# A minibinder against a Eubacteriales tetrapyrrole methylase domain-containing protein

Target sequence: MYKIKIIGVGPGGPSFITPEAVAAIEGADVIIGGGRHMEIYAPPGRESHVLSGNLEEILDAIRNRGEKEVAVLATGDPGMYGILKYLRTHFNPEDIEVIPGISSVQLAFARLCLPWHDAVIFSAHGRPAEKLAELAGNVGKAAVLTGTDNPPEKVFEIFGQGGAQREYYFCFDLSLPSESIIKLSSGDVFPDDYKGRHNCVMVIVDE

Starting binder sequence: MKYKLSDEILEKFHEELIKTNPDIFDYLESDEIKEVIGNALVKFLAKNLPGFDEKEVDDEIRDDLLYQFFMFYQRKEYKQ

Structure prediction before any mutation:
């Protein structure tokens, strides 16, 4: 019986996918993933299912796999706010094999040359301003995954409301040609050129 | 902002999304789940919003539509 492989493909740059992930993709009979991942990673001619607007169709493709090995592609690492949380509520964990990938959080700390075993990691996605403000008051070293609904300029403003003097690193498009990192202090004006860039990890280091 | 979505249309989408994906809001942090929601939203608007042209939707337009839905969802969750 073949397990369902959930494969972390890394933060996006081609050199950041692991050899284990590549081998797993090449060995799978069916690839399930987002449109961009399919364009980059799906072998030509391989049976493929792009993530549709209906999760039940995706679940049915996995349920009806028979003797086919199915790979589900995930951005970064499947356990870092990825699809693993969803899939393990619909399939027995014993039927799932997770192949790790390099998370953008790992890469952010690597770029900053900082240890991160003591960092609090959380996502700003799906969180209202009041909840983010509450979290901001309770952390000294953190990585915050920003997103479409809580872009980095909004998160910066919210975290600044607490009055603490902080250093912020906004790490954009890590692993991609457009990668850039900017440093801001409490009270700085968020640069207009960076507003609305959604692919960002904000790192806070209180000194 | 190519399309500005009313709270009325977003409420209808929210209701339809839950019907076909009842537990989806527990997983909003996932890039994969967000892609599913974005694709569902585009299909919903093609069916329900006059003047919406699905063929014009690129990644930037999809992200903006998804932003509008998530801002609506946040307001809905915290009105209580």
């Amino acid at each position: 019986m073949y397990k369902i492989k959930i494969i972390g493909v890394g933060p996006g740059g081609p050199s950041f996918i692991t050899p284990e992930a590549v081998a797993a993709i090449e060995g799978a009979d069916v690839i399930i993933g987002g449109g961009r991942h399919m364009e980059i990673y799906a072998p030509p001619g391989r049976e493929s299912h792009v993530l549709s607007g209906n999760l039940e169709e995706i679940l049915d493709a996995i349920r009806n796999r028979g003797e086919k090995e199915v790979a589900v592609l995930a951005t970064g690492d499947p356990g870092m706010y990825g699809i693993l949380k969803y899939l393990r509520t619909h399939f027995n964990p014993e039927d799932i094999e997770v192949i790790p990938g390099i998370s953008s959080v790992q890469l952010a700390f690597a770029r900053l040359c900082l240890p991160w075993h003591d960092a609090v990691i959380f996502s700003a996605h799906g969180r209202p301003a009041e909840k983010l403000a509450e979290l901001a008051g309770n952390v000294g070293k953190a990585a915050v995954l920003t997103g479409t609904d809580n872009p980095p300029e909004k998160v910066f403003e919210i975290f600044g409301q607490g009055g603490a003097q902080r250093e912020y690193y906004f790490c954009f498009d890590l692993s991609l040609p457009s990668e850039s990192i900017i440093k801001l202090s409490s009270g700085d004006v968020f640069p207009d050129d960076y507003k609305g860039r959604h692919n960002c990890v904000m790192v806070i280091v209180d000194e | 902002m190519k399309y500005k979505l009313s709270d009325e249309i977003l409420e209808k989408f929210h209701e339809e999304l839950i019907k076909t994906n009842p537990d989806i809001f527990d997983y909003l942090e996932s890039d994969e789940i967000k892609e599913v929601i974005g694709n569902a939203l585009v299909k919903f608007l093609a069916k329900n919003l006059p003047g919406f042209d699905e063929k014009e939707v690129d990644d930037e337009i999809r992200d903006d539509l998804l932003y509008q839905f998530f801002m609506f969802y946040q307001r809905k969750e915290y009105k209580q």

All structures and effects here were predicted by computer, and none was confirmed by experiment.

## Binder helices 2 and 3

Trial 1 made E32K and F70Y, and scoring suggested much poorer binding than for the starting design. The variant could not be placed reliably on the target. The binder's E32 had lain against the target's L51, A74 and I83 and hydrogen-bonded to T75, while binder F70 had touched target D149. A lysine side chain cannot accept hydrogen bonds as glutamate does, which made it the likelier cause, although the two mutations were not separated.

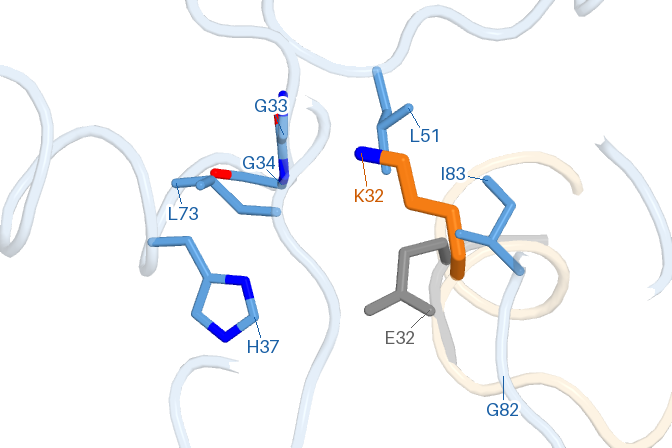
E32K laid onto the earlier pose near the target's L51, L73 and I83, with the old side chain gray, the new one orange and target residues blue. Only one of the repeated predictions is pictured each time, with dashes for its possible hydrogen bonds; only those that persist from model to model count as bonds in the text.

The trial 2 variant, with N39E and M71Y, was predicted to bind less tightly than the working design. Binder N39 had hydrogen-bonded to the backbone of target L51, and glutamate made no lasting contact there, perhaps because it cannot donate a hydrogen bond. M71 had only grazed the target's D149 and K154, and tyrosine found no steady partner. A new bond from binder E32 to the backbone of target I83 evidently did not compensate.

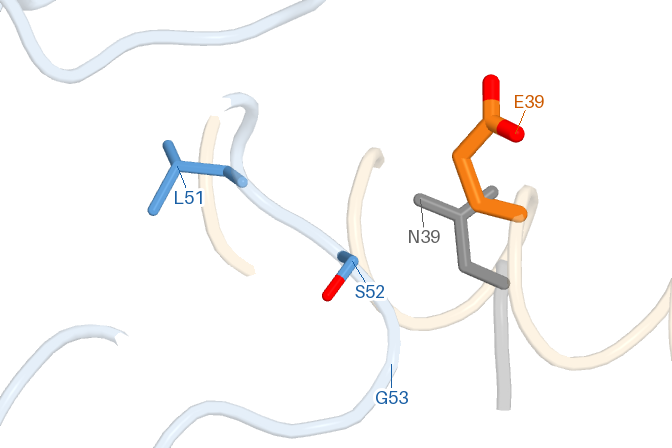
N39E beside the target's L51, S52 and G53.

## The loop leading into helix 2

After Y27S and D31E in trial 3, predicted binding remained comparable. The binder's Y27 had rested against the target's K85 and Y86 and hydrogen-bonded to T89, whereas serine reached only Y86. Binder E31 touched target T75 as aspartate had. A new hydrogen bond from binder D23 to target H90 may have offset the loss of the ring. Neither mutation was kept.

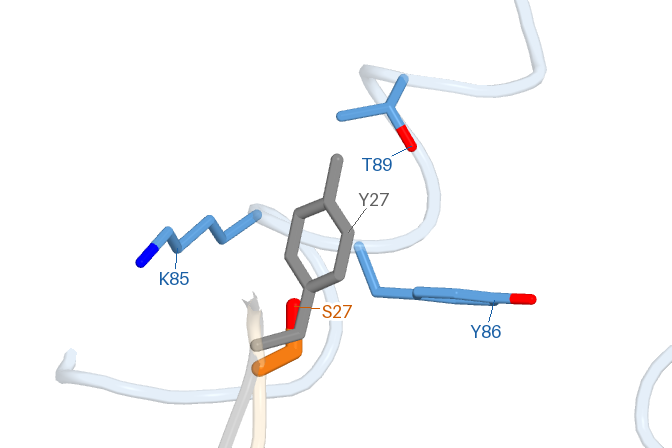
Y27S with the target's K85, Y86 and T89.

Trial 4 combined E29S, E35A, N39R and D63E, and predicted affinity diminished. On the binder, S29 added a hydrogen bond to the backbone of target Y81, R39 preserved the bond to target L51, and E63 formed one to target H198. However, A35 lost glutamate's contact with the target's G34 and its bond to the G35 backbone. Binder D26 and D31 also let go of the target's K85 and T75, respectively. These losses apparently outweighed the gains.

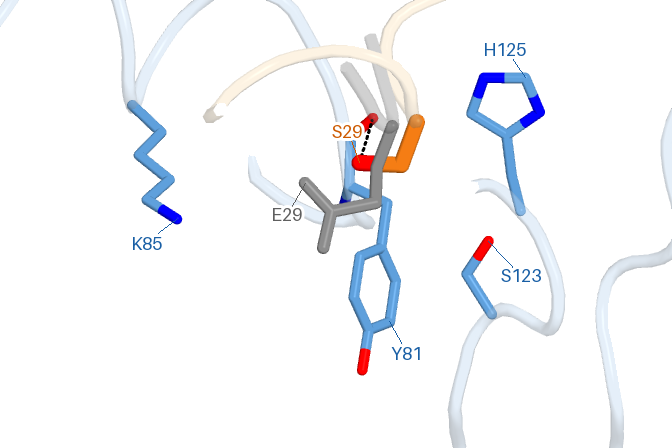
E29S among the target's Y81, K85, S123 and H125.

For T20A, N21A, I33S and E35A in trial 5, scoring pointed to much weaker binding, and no dependable binding position emerged. The binder's T20 had only brushed target N54, but N21 had bonded to the backbone of target L55, I33 had nestled against target L55 and Y86, and E35 had bonded to target G35. Shortening them all probably stripped away too much polar and hydrophobic support at once.

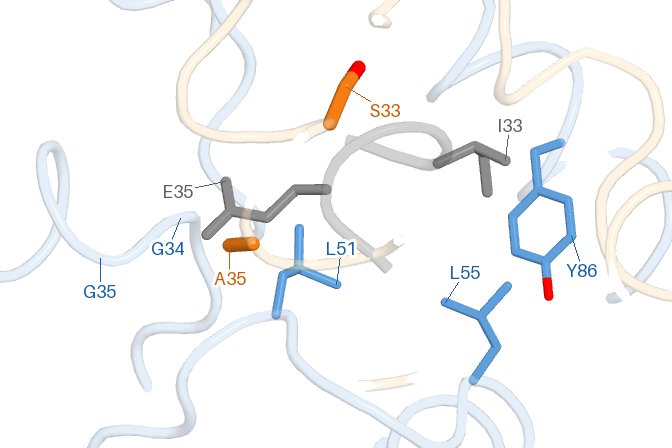
E35A and I33S with the target's G34, G35, L51, L55 and Y86.

## The surface around the target's Y81, Y86 and H125

With D23E and K34R, the trial 6 variant was predicted to bind more tightly than the working design. Binder D23 had scarcely reached target H90. Glutamate, longer by a methylene group, hydrogen-bonded to both H90 and Y86 of the target and leaned against Y86. Binder R34 kept lysine's contact with target H125 and added a hydrogen bond to it. Both mutations preserved charge while extending reach, which plausibly suited these polar rings, and both entered the working design.

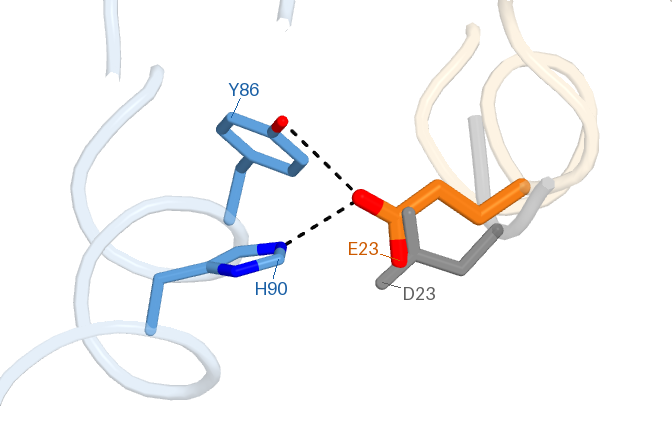
D23E beside the target's Y86 and H90.

Modelled binding after E29D and Y78V in trial 7 stayed about level. Binder E29 had touched the target's Y81 and S123, while aspartate kept Y81 and formed a salt bridge with target K85. Binder V78 lost tyrosine's contact with target P128, and binder S30 left target G82. Gain and loss may have cancelled, and the working design stayed unchanged.

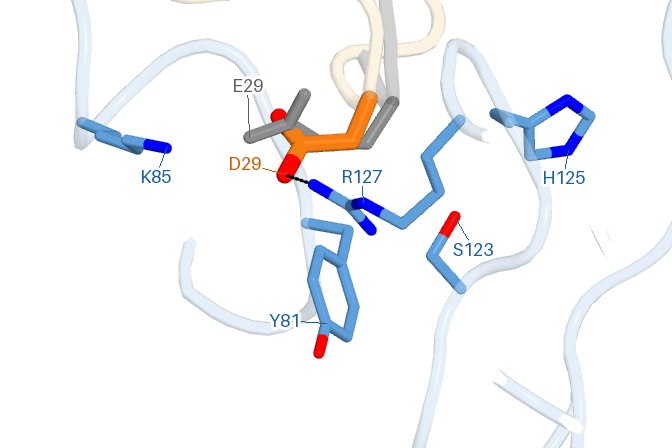
E29D among the target's Y81, K85, S123, H125 and R127.

Trial 8 introduced D26Y, D31G, E35G and L66F, and computed affinity fell sharply. The glycines gave up the binder's contacts with the target's T75, G34 and G35, and may also have loosened helix 2, since glycine favors helices poorly. The new aromatic rings added little: Y26 only skimmed target K85, and F66 skimmed target T148 and D149. Despite small gains elsewhere, binder E23 also lost its bond to target Y86.

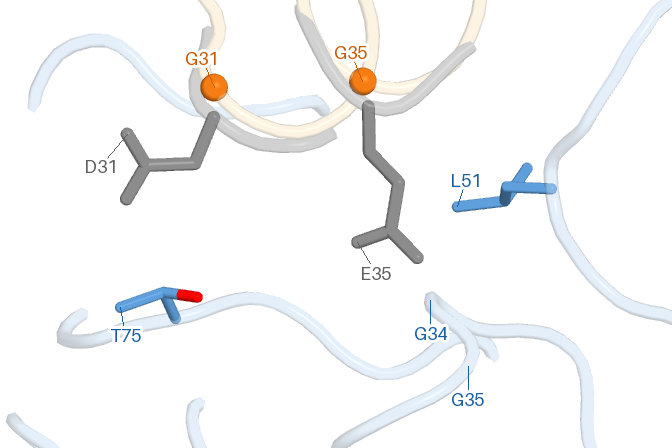
E35G and D31G with the target's G34, G35, L51 and T75.

Scoring E23R and E29I in trial 9 suggested far poorer binding. Binder R23 lost glutamate's hydrogen bonds to the target's Y86 and H90 and found no replacement. Binder I29 touched the same target residues as before, Y81 and S123. The contacts therefore pointed toward position 23, although removing an acid near the target's K85 and R127 could also have mattered.

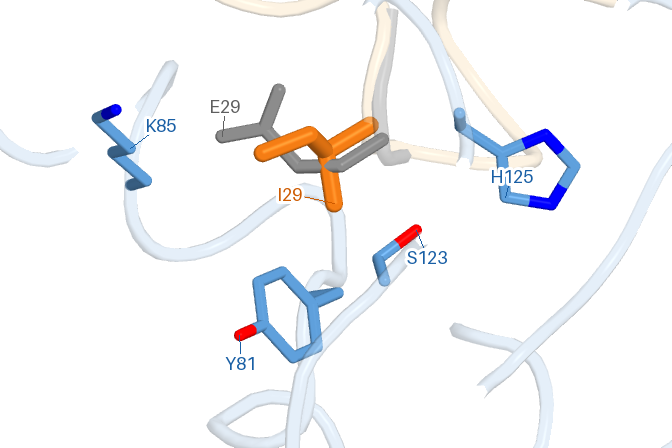
E29I among the target's Y81, K85, S123 and H125.

The E29W and N39S variant of trial 10 was expected to bind less tightly than the working design. Binder W29 left target S123, spread across Y81, G82 and K85, and hydrogen-bonded to the G82 backbone. Binder S39 stayed against target S52 but shifted its backbone partner from target L51 to G53. The contacts did not clearly explain the decline.

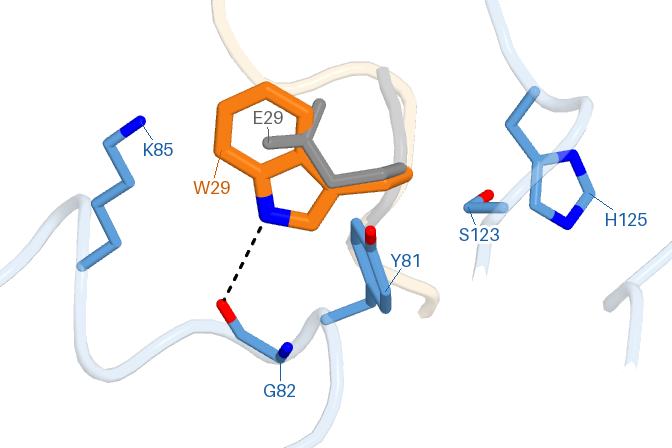
E29W among the target's Y81, G82, K85, S123 and H125.

## The target's L51 pocket and its flanks

After E32H and V36I in trial 11, predicted binding deteriorated greatly. Binder H32 still sat among the target's L51, A74 and I83, but bonded to the backbone of L73 instead of T75. The larger I36 added target S52 to valine's contacts with L51, G53 and L55. Binder S30 and D31 meanwhile lost the target's G82 and T75, suggesting that the new side chains had disturbed how the start of helix 2 was seated.

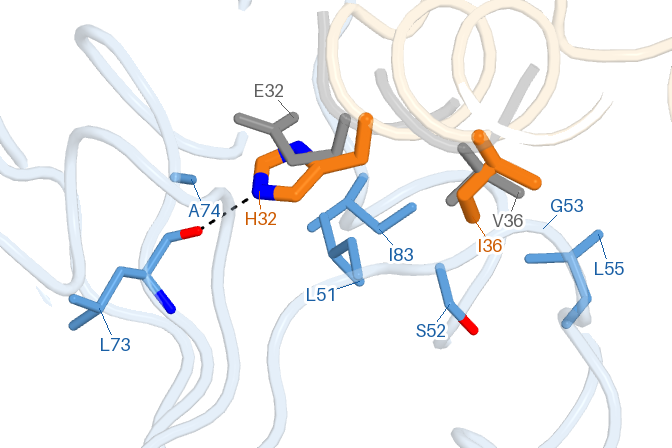
E32H and V36I with the target's L51, G53, L55, L73, A74 and I83.

Trial 12 paired E29F with F70W, and predicted affinity improved over the working design. Binder F29 lay against the target's Y81 and K85, giving up S123. The broader ring of W70 covered target T148 as well as D149, although binder M71 drew back from D149. Binder Y78 gained hydrogen bonds to the backbone of the target's G126 and R127. Better aromatic coverage at either site could have helped, and both mutations were carried forward.

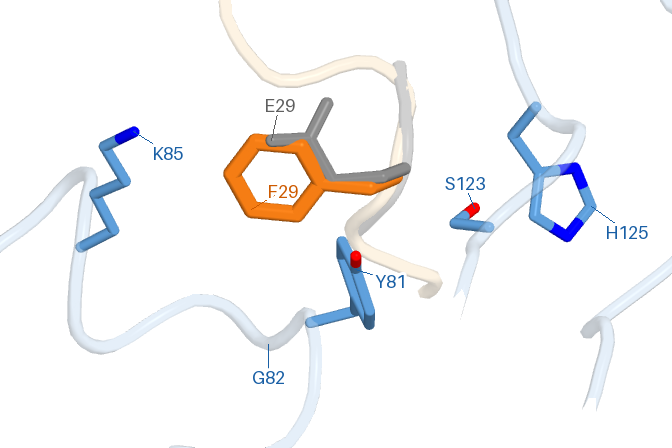
E29F among the target's Y81, G82, K85, S123 and H125.

For I24V, Y27F, E32Y and M71H in trial 13, scoring indicated much poorer binding. Binder V24 still touched target L55, F27 added target T89 to its contacts with K85 and Y86, and H71 lost only a faint contact with target D149. The main change was at binder position 32, where tyrosine lost the bonds to target T75 and shifted from A74 toward G33 and V72. Binder D31 and E35 lost the target's T75 and G34, respectively, consistent with a bulky ring displacing its neighbors.

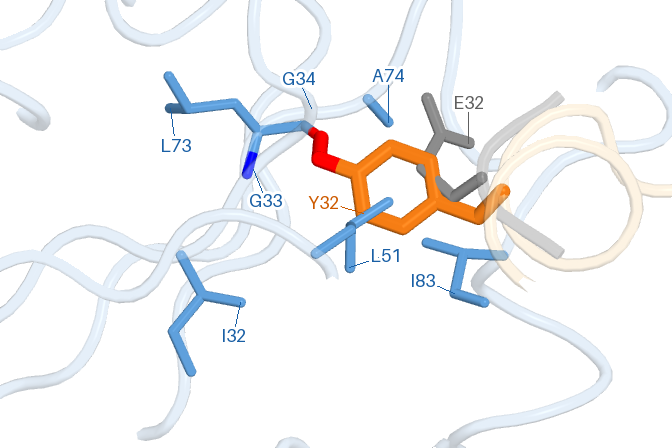
E32Y among the target's G33, G34, L51, L73, A74 and I83.

## Around the target's G126 and D149

The trial 14 variant, carrying L28F and F29M, was predicted to bind less tightly than the working design. Binder F28 reached target D149 in addition to G126. M29 kept target Y81 and exchanged K85 for S123, H125 and R127. Although new contacts appeared elsewhere too, binder E23 lost its bond to target H90 and W70 moved off target T148. The added contacts may have come at the expense of more useful ones.

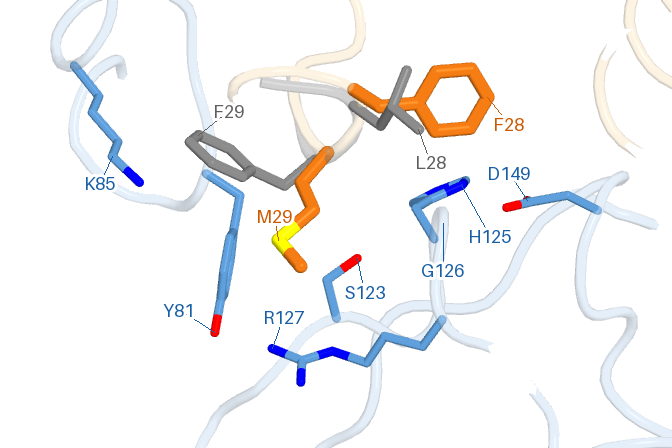
F29M and L28F with the target's Y81, K85, S123, H125, G126, R127 and D149.

After Y27D, E32D, V36H and Y67N in trial 15, predicted binding dropped steeply, and the model could not settle on a complex. The binder gave up rings that had rested against the target's K85 and Y86 (Y27) and T148 (Y67). Histidine replaced a compact valine facing the target's G53 and L55, and aspartate at 32 may have been too short to reach target T75. No single cause could be picked out.

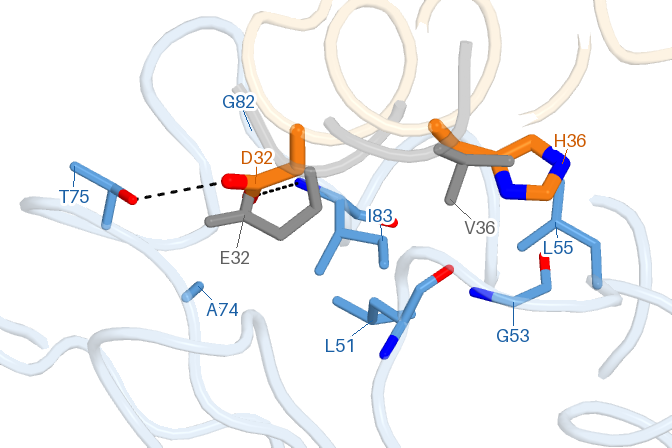
E32D and V36H with the target's L51, G53, L55, A74, T75 and I83.

Trial 16 made Y27F, F29E, Q74Y and K79G, and computed affinity rose above that of the working design. Binder Q74 had bonded to the target's D149 and K154. Tyrosine instead lay along the target's G126, R127, P128 and D149 and hydrogen-bonded to D149, N150 and the G126 backbone, while binder Y78 gave up its backbone bonds there. The restored E29 formed salt bridges with the target's K85 and R127, F27 added target T89, and position 79 stayed out of contact. Y74 and E29 seemed the likeliest contributors, though neither was tested alone. All four mutations were kept.

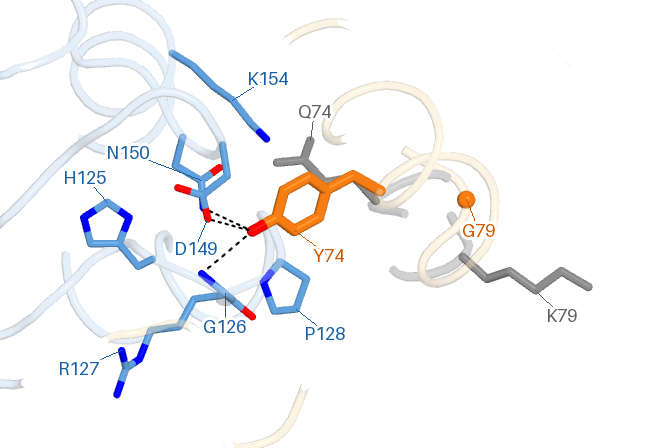
Q74Y and K79G with the target's G126, R127, P128, D149, N150 and K154.

## The whole interface

The best design came from trial 16 and differed from the start by D23E, Y27F, K34R, F70W, Q74Y and K79G. It had a confidently modelled interface and was predicted to bind far better than the starting design.

Final binder sequence: MKYKLSDEILEKFHEELIKTNPEIFDFLESDEIREVIGNALVKFLAKNLPGFDEKEVDDEIRDDLLYQFWMFYYRKEYGQ

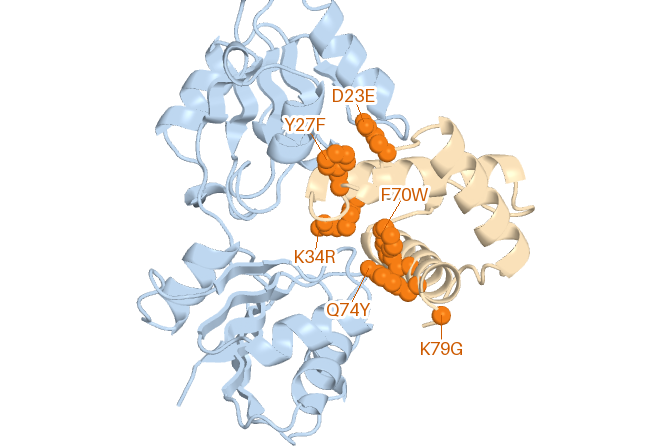
The final complex, with the target pale blue, the binder pale orange and side chains that differ from the start as orange spheres.

The predictions favored a binder that kept helix 2 closely seated, with E32 in the target's L51, A74 and I83 pocket and bonded to T75. Every variant with lysine, histidine, tyrosine or aspartate there fared far worse, though each carried other mutations. Also favored were the binder's hydrophobic I33 and V36 against target L55, and E35 and N39 bonded to the target backbone at G35 and L51.

Around this core, the predictions favored long polar side chains on the binder: glutamate at 23 for the target's Y86 and H90, and arginine at 34 for target H125. Position 29 tolerated an acid or phenylalanine, with glutamate able to bridge the target's K85 and R127. Aromatic rings suited binder positions 70 and 74 against the target loops bearing G126 and D149. The changes to avoid, by these predictions, were reversing the charge at binder position 23 or 32, and trimming helix 2 contact residues to glycine, alanine or serine.